# Mutations in a minibinder against 4a-hydroxytetrahydrobiopterin dehydratase

The starting design is a 91-residue minibinder that lays two helices and their connecting loop against 4a-hydroxytetrahydrobiopterin dehydratase from Alphaproteobacteria.

Target sequence: MSRIMELPPGWKLVTSPLSLFRRYEFASYAETREFLDRLAVLSEETGLFPDLGFAKTYVNITIAGADGDRLAYAMRAASLAEADMP

Starting design: NELKKRMLFRFFRMFKRNYLNFVADPSFTKEEVKDFGRTFHFFSFLFGRQLGYTPDEIIALIKQYIKEDPDMNADGLFFMQDLIEYVKEQQ

Here is the predicted structure of the unmutated complex.
């Protein structure tokens, strides 16, 4: 059987309205800003633009819907939040 | 069309509200507020382009948003005018 798409670790499924939610916290303003810059590139590549709430050390991401493209976005956002920069 | 404009205006409003919160928060330096403002402009421009608007069309829509927003204050106006300048720089 084909694999069922799963929520990435730490993401929540919200049902009113249907959406995916994650909060990422960072140690510094610089890390938060770098993550936001990477997220913008991901949005450009995928055409998906989530609602964002952020401050010096956190980003709250809300993606309307929960289809495969939105789950893939969430998975890639998780990778960006954990990325080692070369 | 009218749906795309409404989606973009929602984005403008969202980032304007975040900007105003930062301006009002004494824990933010002026430099931090400016840096986040530029990030907000980057997202707004990318979204407008993804919706299919040219840079000139995005500028026209920002001007329309300024005219139509009943809650525009001086800081919000500065932010939205700065977005116009940002979009001009991307051409």
């Amino acid at each position: 059987m084909s694999r069922i798409m799963e929520l990435p670790p730490g993401w929540k499924l919200v049902t009113s309205p249907l959406s995916l939610f994650r909060r990422y916290e960072f140690a510094s303003y610089a890390e938060t800003r770098e993550f936001l810059d990477r997220l913008a590139v991901l949005s450009e590549e995928t055409g998906l633009f989530p609602d964002l709430g952020f401050a010096k050390t956190y980003v709250n991401i809300t993606i309307a819907g929960a289809d495969g493209d939105r789950l893939a976005y969430a998975m890639r956002a998780a990778s960006l939040a954990e990325a080692d920069m070369p | 069309n009218e749906l795309k404009k409404r989606m973009l205006f929602r984005f403008f409003r969202m980032f304007k509200r975040n900007y105003l919160n930062f301006v009002a928060d004494p824990s933010f330096t002026k430099e931090e507020v400016k840096d986040f403002g530029r990030t907000f402009h980057f997202f707004s421009f990318l979204f407008g382009r993804q919706l299919g608007y040219t840079p000139d069309e995005i500028i026209a829509l920002i001007k329309q948003y300024i005219k139509e927003d009943p809650d525009m204050n001086a800081d919000g106006l500065f932010f939205m005018q700065d977005l116009i300048e940002y979009v001009k720089e991307q051409q």

The binder's first helix runs along the target's loop residue Phe49 and the strand from Asp51 to Ala55. The connecting loop meets target Lys56, and the second helix covers the target's helical face from Tyr29 to Glu44, also reaching Phe49 and the strand.

All structures here are predicted, and the binding outcomes are computed from them rather than measured. Each mutant is compared with the reference, the best design up to that point.

## Glutamate 32 to alanine

After glutamate 32 is changed to alanine, the binder is predicted to bind more loosely. In the reference, this second-helix residue rests against target Tyr29 and forms a salt bridge with Lys56. Alanine is probably too short for either role, although the mutant cannot be placed reliably on the target.

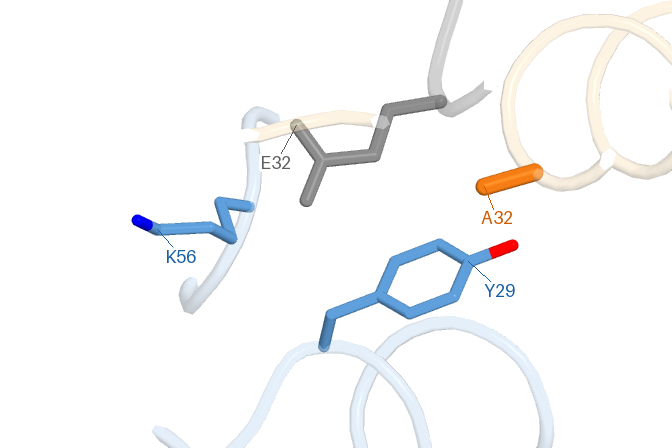
Binder glutamate 32 (gray) to alanine (orange), with target Tyr29 and Lys56 in blue. The close-ups each come from a single predicted structure, whose polar contacts are dashed; some don't hold up in repeat predictions, and the text doesn't count them.

## Phenylalanine 36 to glutamine

Changing phenylalanine 36 to glutamine seems to diminish predicted affinity. The original ring projects from the second helix toward target Tyr29, Leu36 and Phe54. The mutant's binding mode is uncertain, but a polar amide is plausibly a poor match for this hydrophobic cluster.

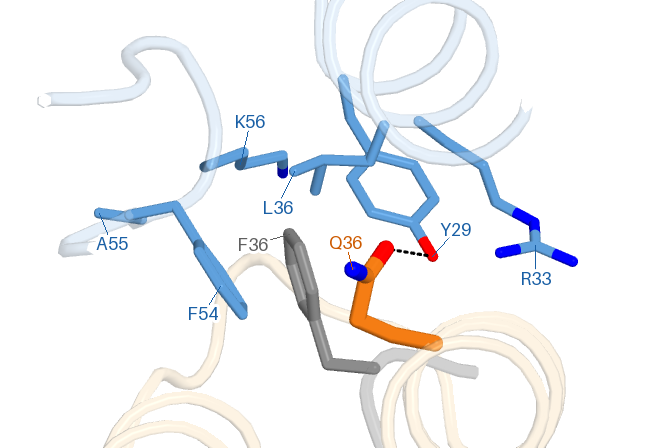
Phenylalanine 36 to glutamine, with target residues including Tyr29, Leu36 and Phe54.

## Glutamate 32 to glutamine

When glutamate 32 becomes glutamine, binding is expected to persist about unchanged. Glutamine keeps the packing against target Tyr29 but gives up the salt bridge to Lys56. Set beside the alanine result, this suggests that side-chain reach matters more here than charge.

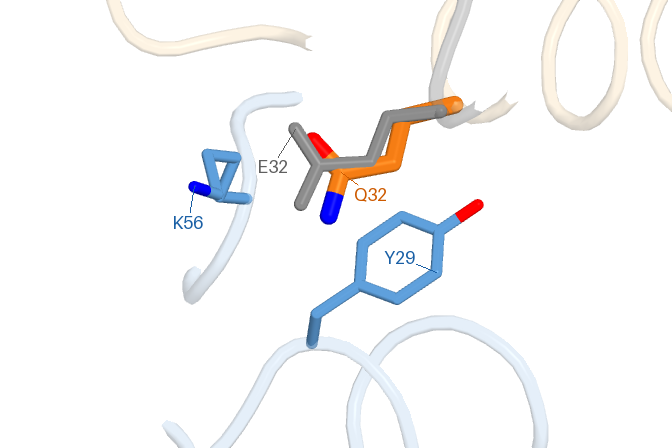
Glutamate 32 to glutamine, with target Tyr29 and Lys56.

## Glutamine 50 to glutamate

With glutamine 50 changed to glutamate, the binder is predicted to bind about as before. Either side chain at this second-helix position lies against target loop residues Gly47 and Phe49. Binder Asn18 gains a hydrogen bond to the backbone of target Phe54, without evident benefit, and the starting design remains the reference.

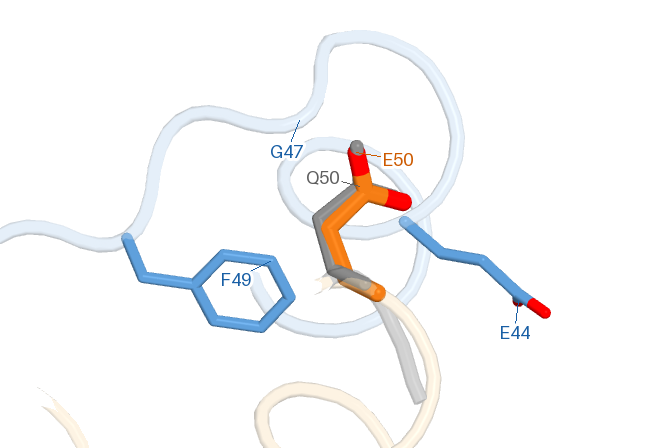
Glutamine 50 to glutamate, with target Glu44, Gly47 and Phe49.

## Phenylalanine 11 to alanine

Mutating phenylalanine 11 to alanine appears to lower computed affinity. In the reference, this first-helix ring meets target Phe49. A methyl group presumably cannot replace that aromatic contact, though the mutant yields no dependable model of the complex.

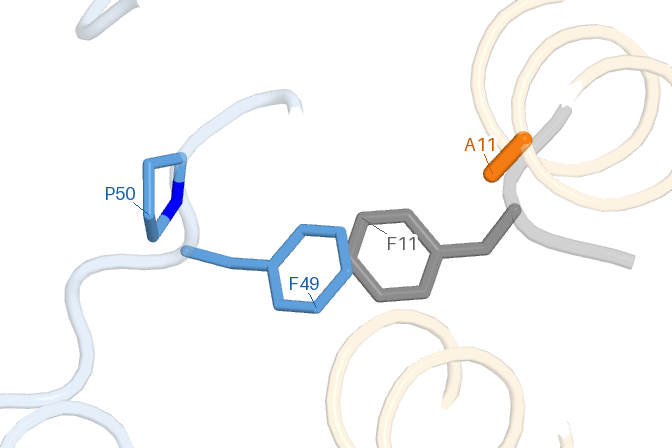
Phenylalanine 11 to alanine, with target Phe49 and Pro50.

## Aspartate 35 to phenylalanine

When aspartate 35 becomes phenylalanine, binding is predicted to weaken. The aspartate, on the second helix, forms a hydrogen bond with target Tyr29. Phenylalanine cannot supply this bond and adds bulk, but the mutant's placement is too uncertain to show which matters.

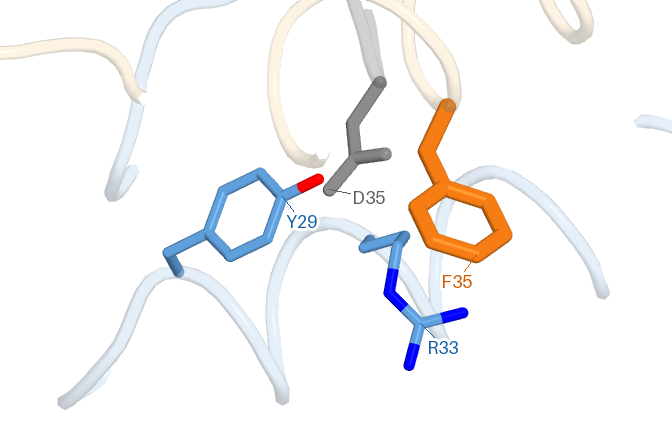
Aspartate 35 to phenylalanine, with target Tyr29 and Arg33.

## Phenylalanine 11 to asparagine

After mutation of phenylalanine 11 to asparagine, the binder is expected to hold more loosely. As with alanine, no clear binding arrangement emerges. Both results suggest that target Phe49 needs a large hydrophobic partner at this position.

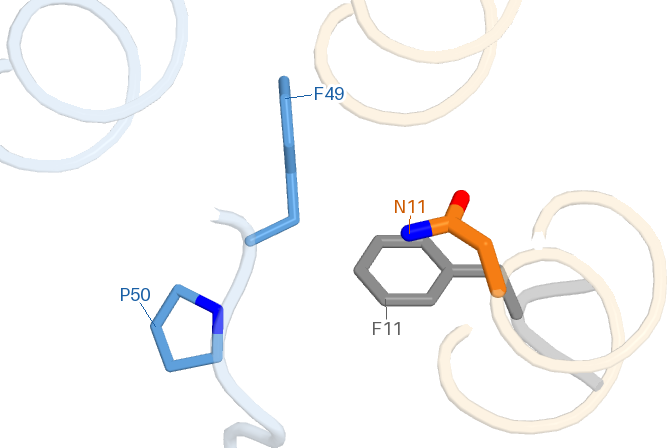
Phenylalanine 11 to asparagine, with target Phe49 and Pro50.

## Phenylalanine 28 to glutamine

Changing phenylalanine 28 to glutamine seems to reduce modelled affinity. The ring extends from the binder's loop to cover target Ala55 and Lys56. Glutamine may cover their nonpolar atoms less well, although its own contacts cannot be assigned with confidence.

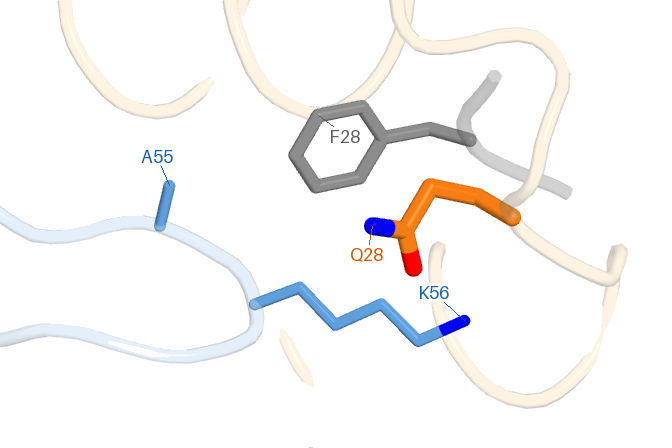
Phenylalanine 28 to glutamine, with target Ala55 and Lys56.

## Serine 27 to glutamine

When serine 27 becomes glutamine, predicted binding stays much the same. This loop residue forms a hydrogen bond to target Lys56 through its backbone in both designs, which probably explains why the side chain makes little difference. The mutation is not retained.

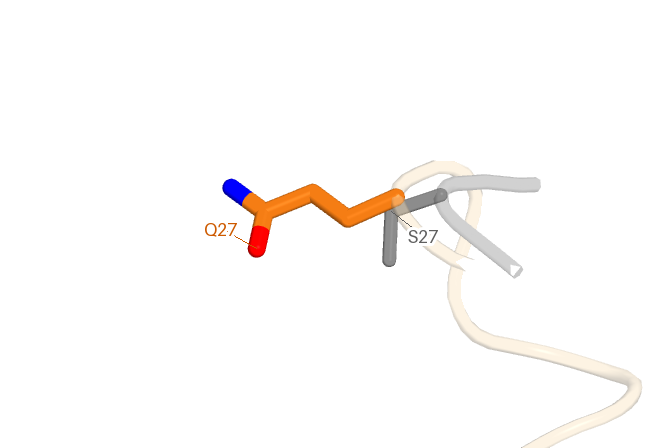
Serine 27 to glutamine, with no target residue near enough to be drawn.

## Phenylalanine 42 to arginine

After phenylalanine 42 is changed to arginine, the binder is predicted to bind tighter. Both side chains reach from the second helix to target Ala40, while binder Phe28 loses its contact with target Ala55. The contacts do not explain the gain, but a positive charge may suit the nearby target Asp37 and Glu44. This mutant becomes the reference.

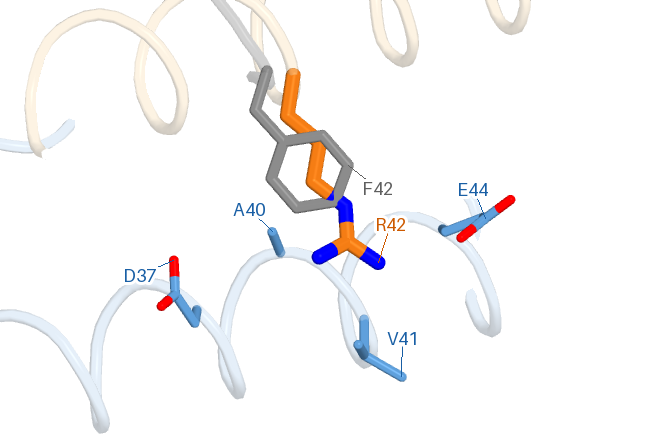
Phenylalanine 42 to arginine, with target Asp37, Ala40, Val41 and Glu44.

## Phenylalanine 15 to methionine

Mutating phenylalanine 15 to methionine seems to enhance predicted affinity. This first-helix position still touches target Phe54, and binder Asn18 gains hydrogen bonds to the backbone of target Leu52 and Phe54. The slimmer, more flexible methionine may let the helix settle against the strand. Met15 joins Arg42 in the reference.

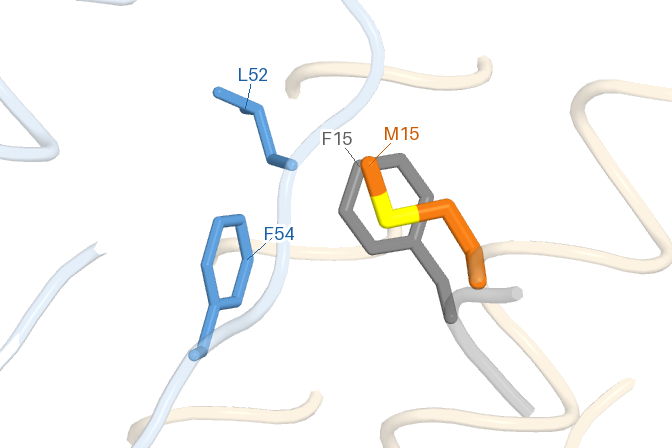
Phenylalanine 15 to methionine, with target Leu52 and Phe54.

## Phenylalanine 22 to tyrosine

When phenylalanine 22 becomes tyrosine, the hold on the target is expected to weaken. The first-helix ring stays against target Phe54 and Ala55 and adds hydrogen bonds to their backbone. However, target Phe54 loses its packing with binder Met15 and its hydrogen bond with binder Asn18. Accommodating the hydroxyl apparently costs more than it returns.

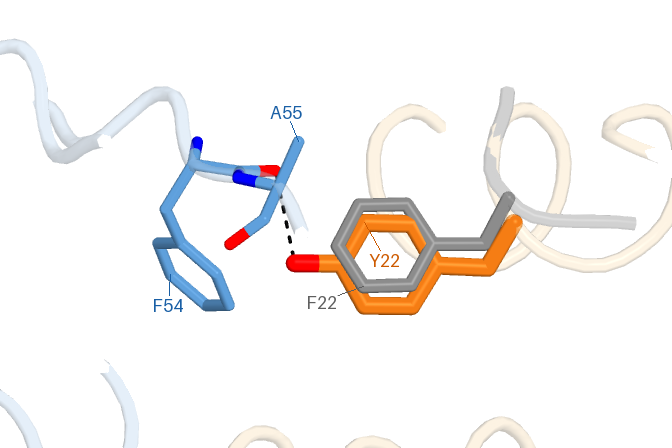
Phenylalanine 22 to tyrosine, with target Phe54 and Ala55.

## Phenylalanine 40 to leucine

With phenylalanine 40 changed to leucine, the binder is predicted to bind far more tightly. Leucine preserves this second-helix contact with target Phe54, and binder Phe36 gains packing against target Phe54 and Ala55 relative to the reference. Binder Met15 and Phe22 lose contact with target Phe54 and Ala55, respectively, and binder Thr39 loses a hydrogen bond to target Arg33.

The smaller side chain may relieve crowding and let Phe36 seat well enough to outweigh these losses. Leu40 is carried forward with Met15 and Arg42.

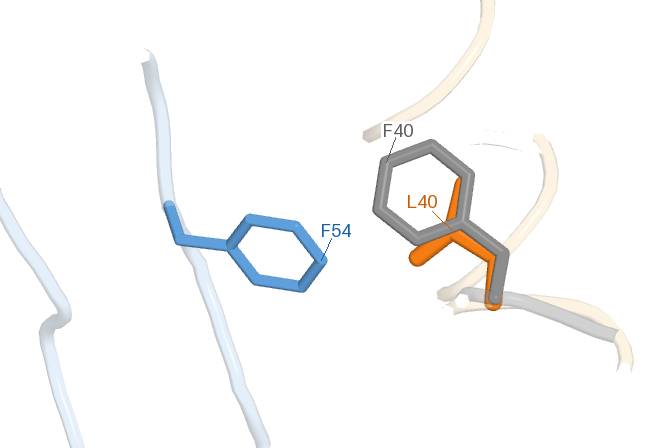
Phenylalanine 40 to leucine, with target Phe54.

## Phenylalanine 28 to aspartate

Changing phenylalanine 28 to aspartate appears to diminish computed affinity. A salt bridge to target Lys56 replaces the ring's packing against Ala55 and Lys56. Binder Phe22 shifts from target Phe54 to Tyr29 and Ala55, while binder Phe36 leaves target Arg33 and Leu36. The new charge pair seems insufficient to offset the disturbed packing.

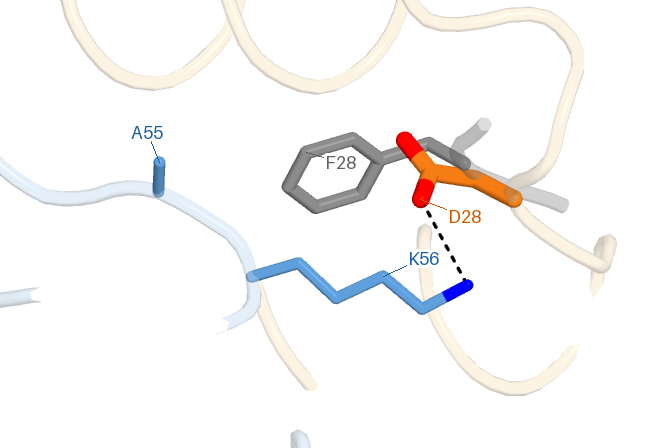
Phenylalanine 28 to aspartate, with target Ala55 and Lys56.

## Phenylalanine 28 to glutamate

When phenylalanine 28 becomes glutamate, binding is expected to weaken. Glutamate loses target Ala55 and only grazes Lys56. Binder Phe22 moves from target Phe54 to Ala55 and Lys56, and binder Phe36 parts from target Tyr29 and Arg33, although binder Asp35 gains packing with Tyr29. Together with glutamine and aspartate, this points to a need for nonpolar surface at position 28.

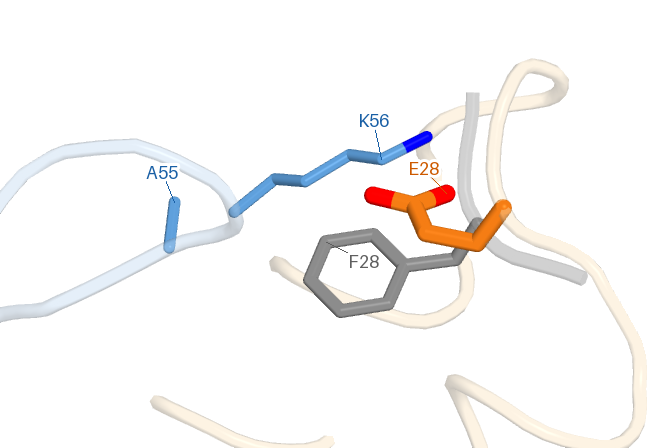
Phenylalanine 28 to glutamate, with target Ala55 and Lys56.

## Glutamate 32 to valine

After glutamate 32 is changed to valine, the binder is predicted to bind far more loosely. Valine still touches target Tyr29 but makes no salt bridge to Lys56. Glutamine tolerates that loss in the starting design, so charge alone is an unlikely explanation. Valine's short, nonpolar side chain may fit poorly, and its β-branching is generally unfavorable in helices.

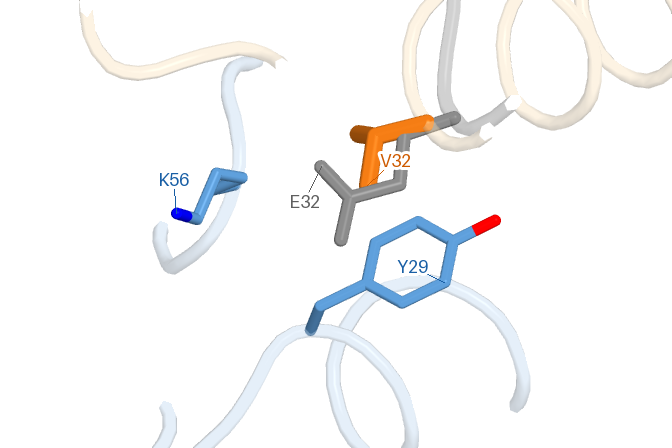
Glutamate 32 to valine, with target Tyr29 and Lys56.

## The design with Met15, Leu40 and Arg42

The best design combines phenylalanine 15 to methionine, phenylalanine 40 to leucine and phenylalanine 42 to arginine. Its interface is modelled with confidence, and its predicted binding is far better than that of the starting design.

Final design: NELKKRMLFRFFRMMKRNYLNFVADPSFTKEEVKDFGRTLHRFSFLFGRQLGYTPDEIIALIKQYIKEDPDMNADGLFFMQDLIEYVKEQQ

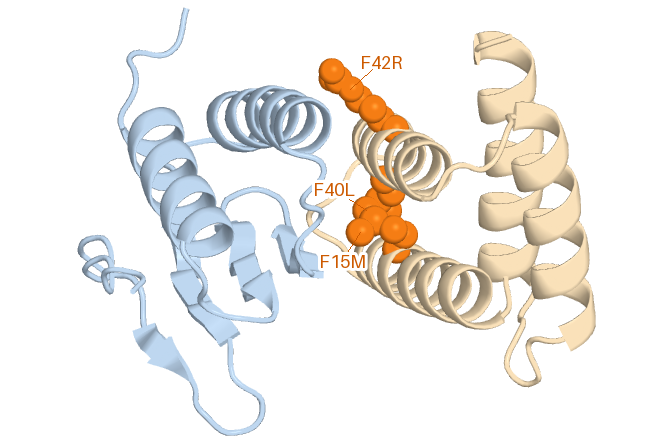
The final complex, with the target pale blue, the binder pale orange and the mutated side chains as orange spheres.

The predictions favor a hydrophobic face over target Leu36, Phe49 and Phe54, extending to Ala55 and Lys56. Binder positions 11, 28 and 36 each prefer phenylalanine to the small or polar replacements tried. Binder Phe43, Leu46 and Phe47 also surround target Phe49, and binder Arg10 pairs with target Asp51, but these positions are untested. Around target Phe54, fit appears to matter more than bulk, favoring methionine at binder position 15, leucine at 40 and phenylalanine over tyrosine at 22.

Among the binder's polar positions, the predictions favor glutamate or glutamine at 32, a hydrogen-bonding aspartate at 35 and arginine at 42, near the target's acidic residues. Positions 27 and 50 tolerate the polar changes tried. The models argue against short nonpolar residues at 32, crowding target Phe54 with aromatic rings, and trading established packing for an extra hydrogen bond or salt bridge.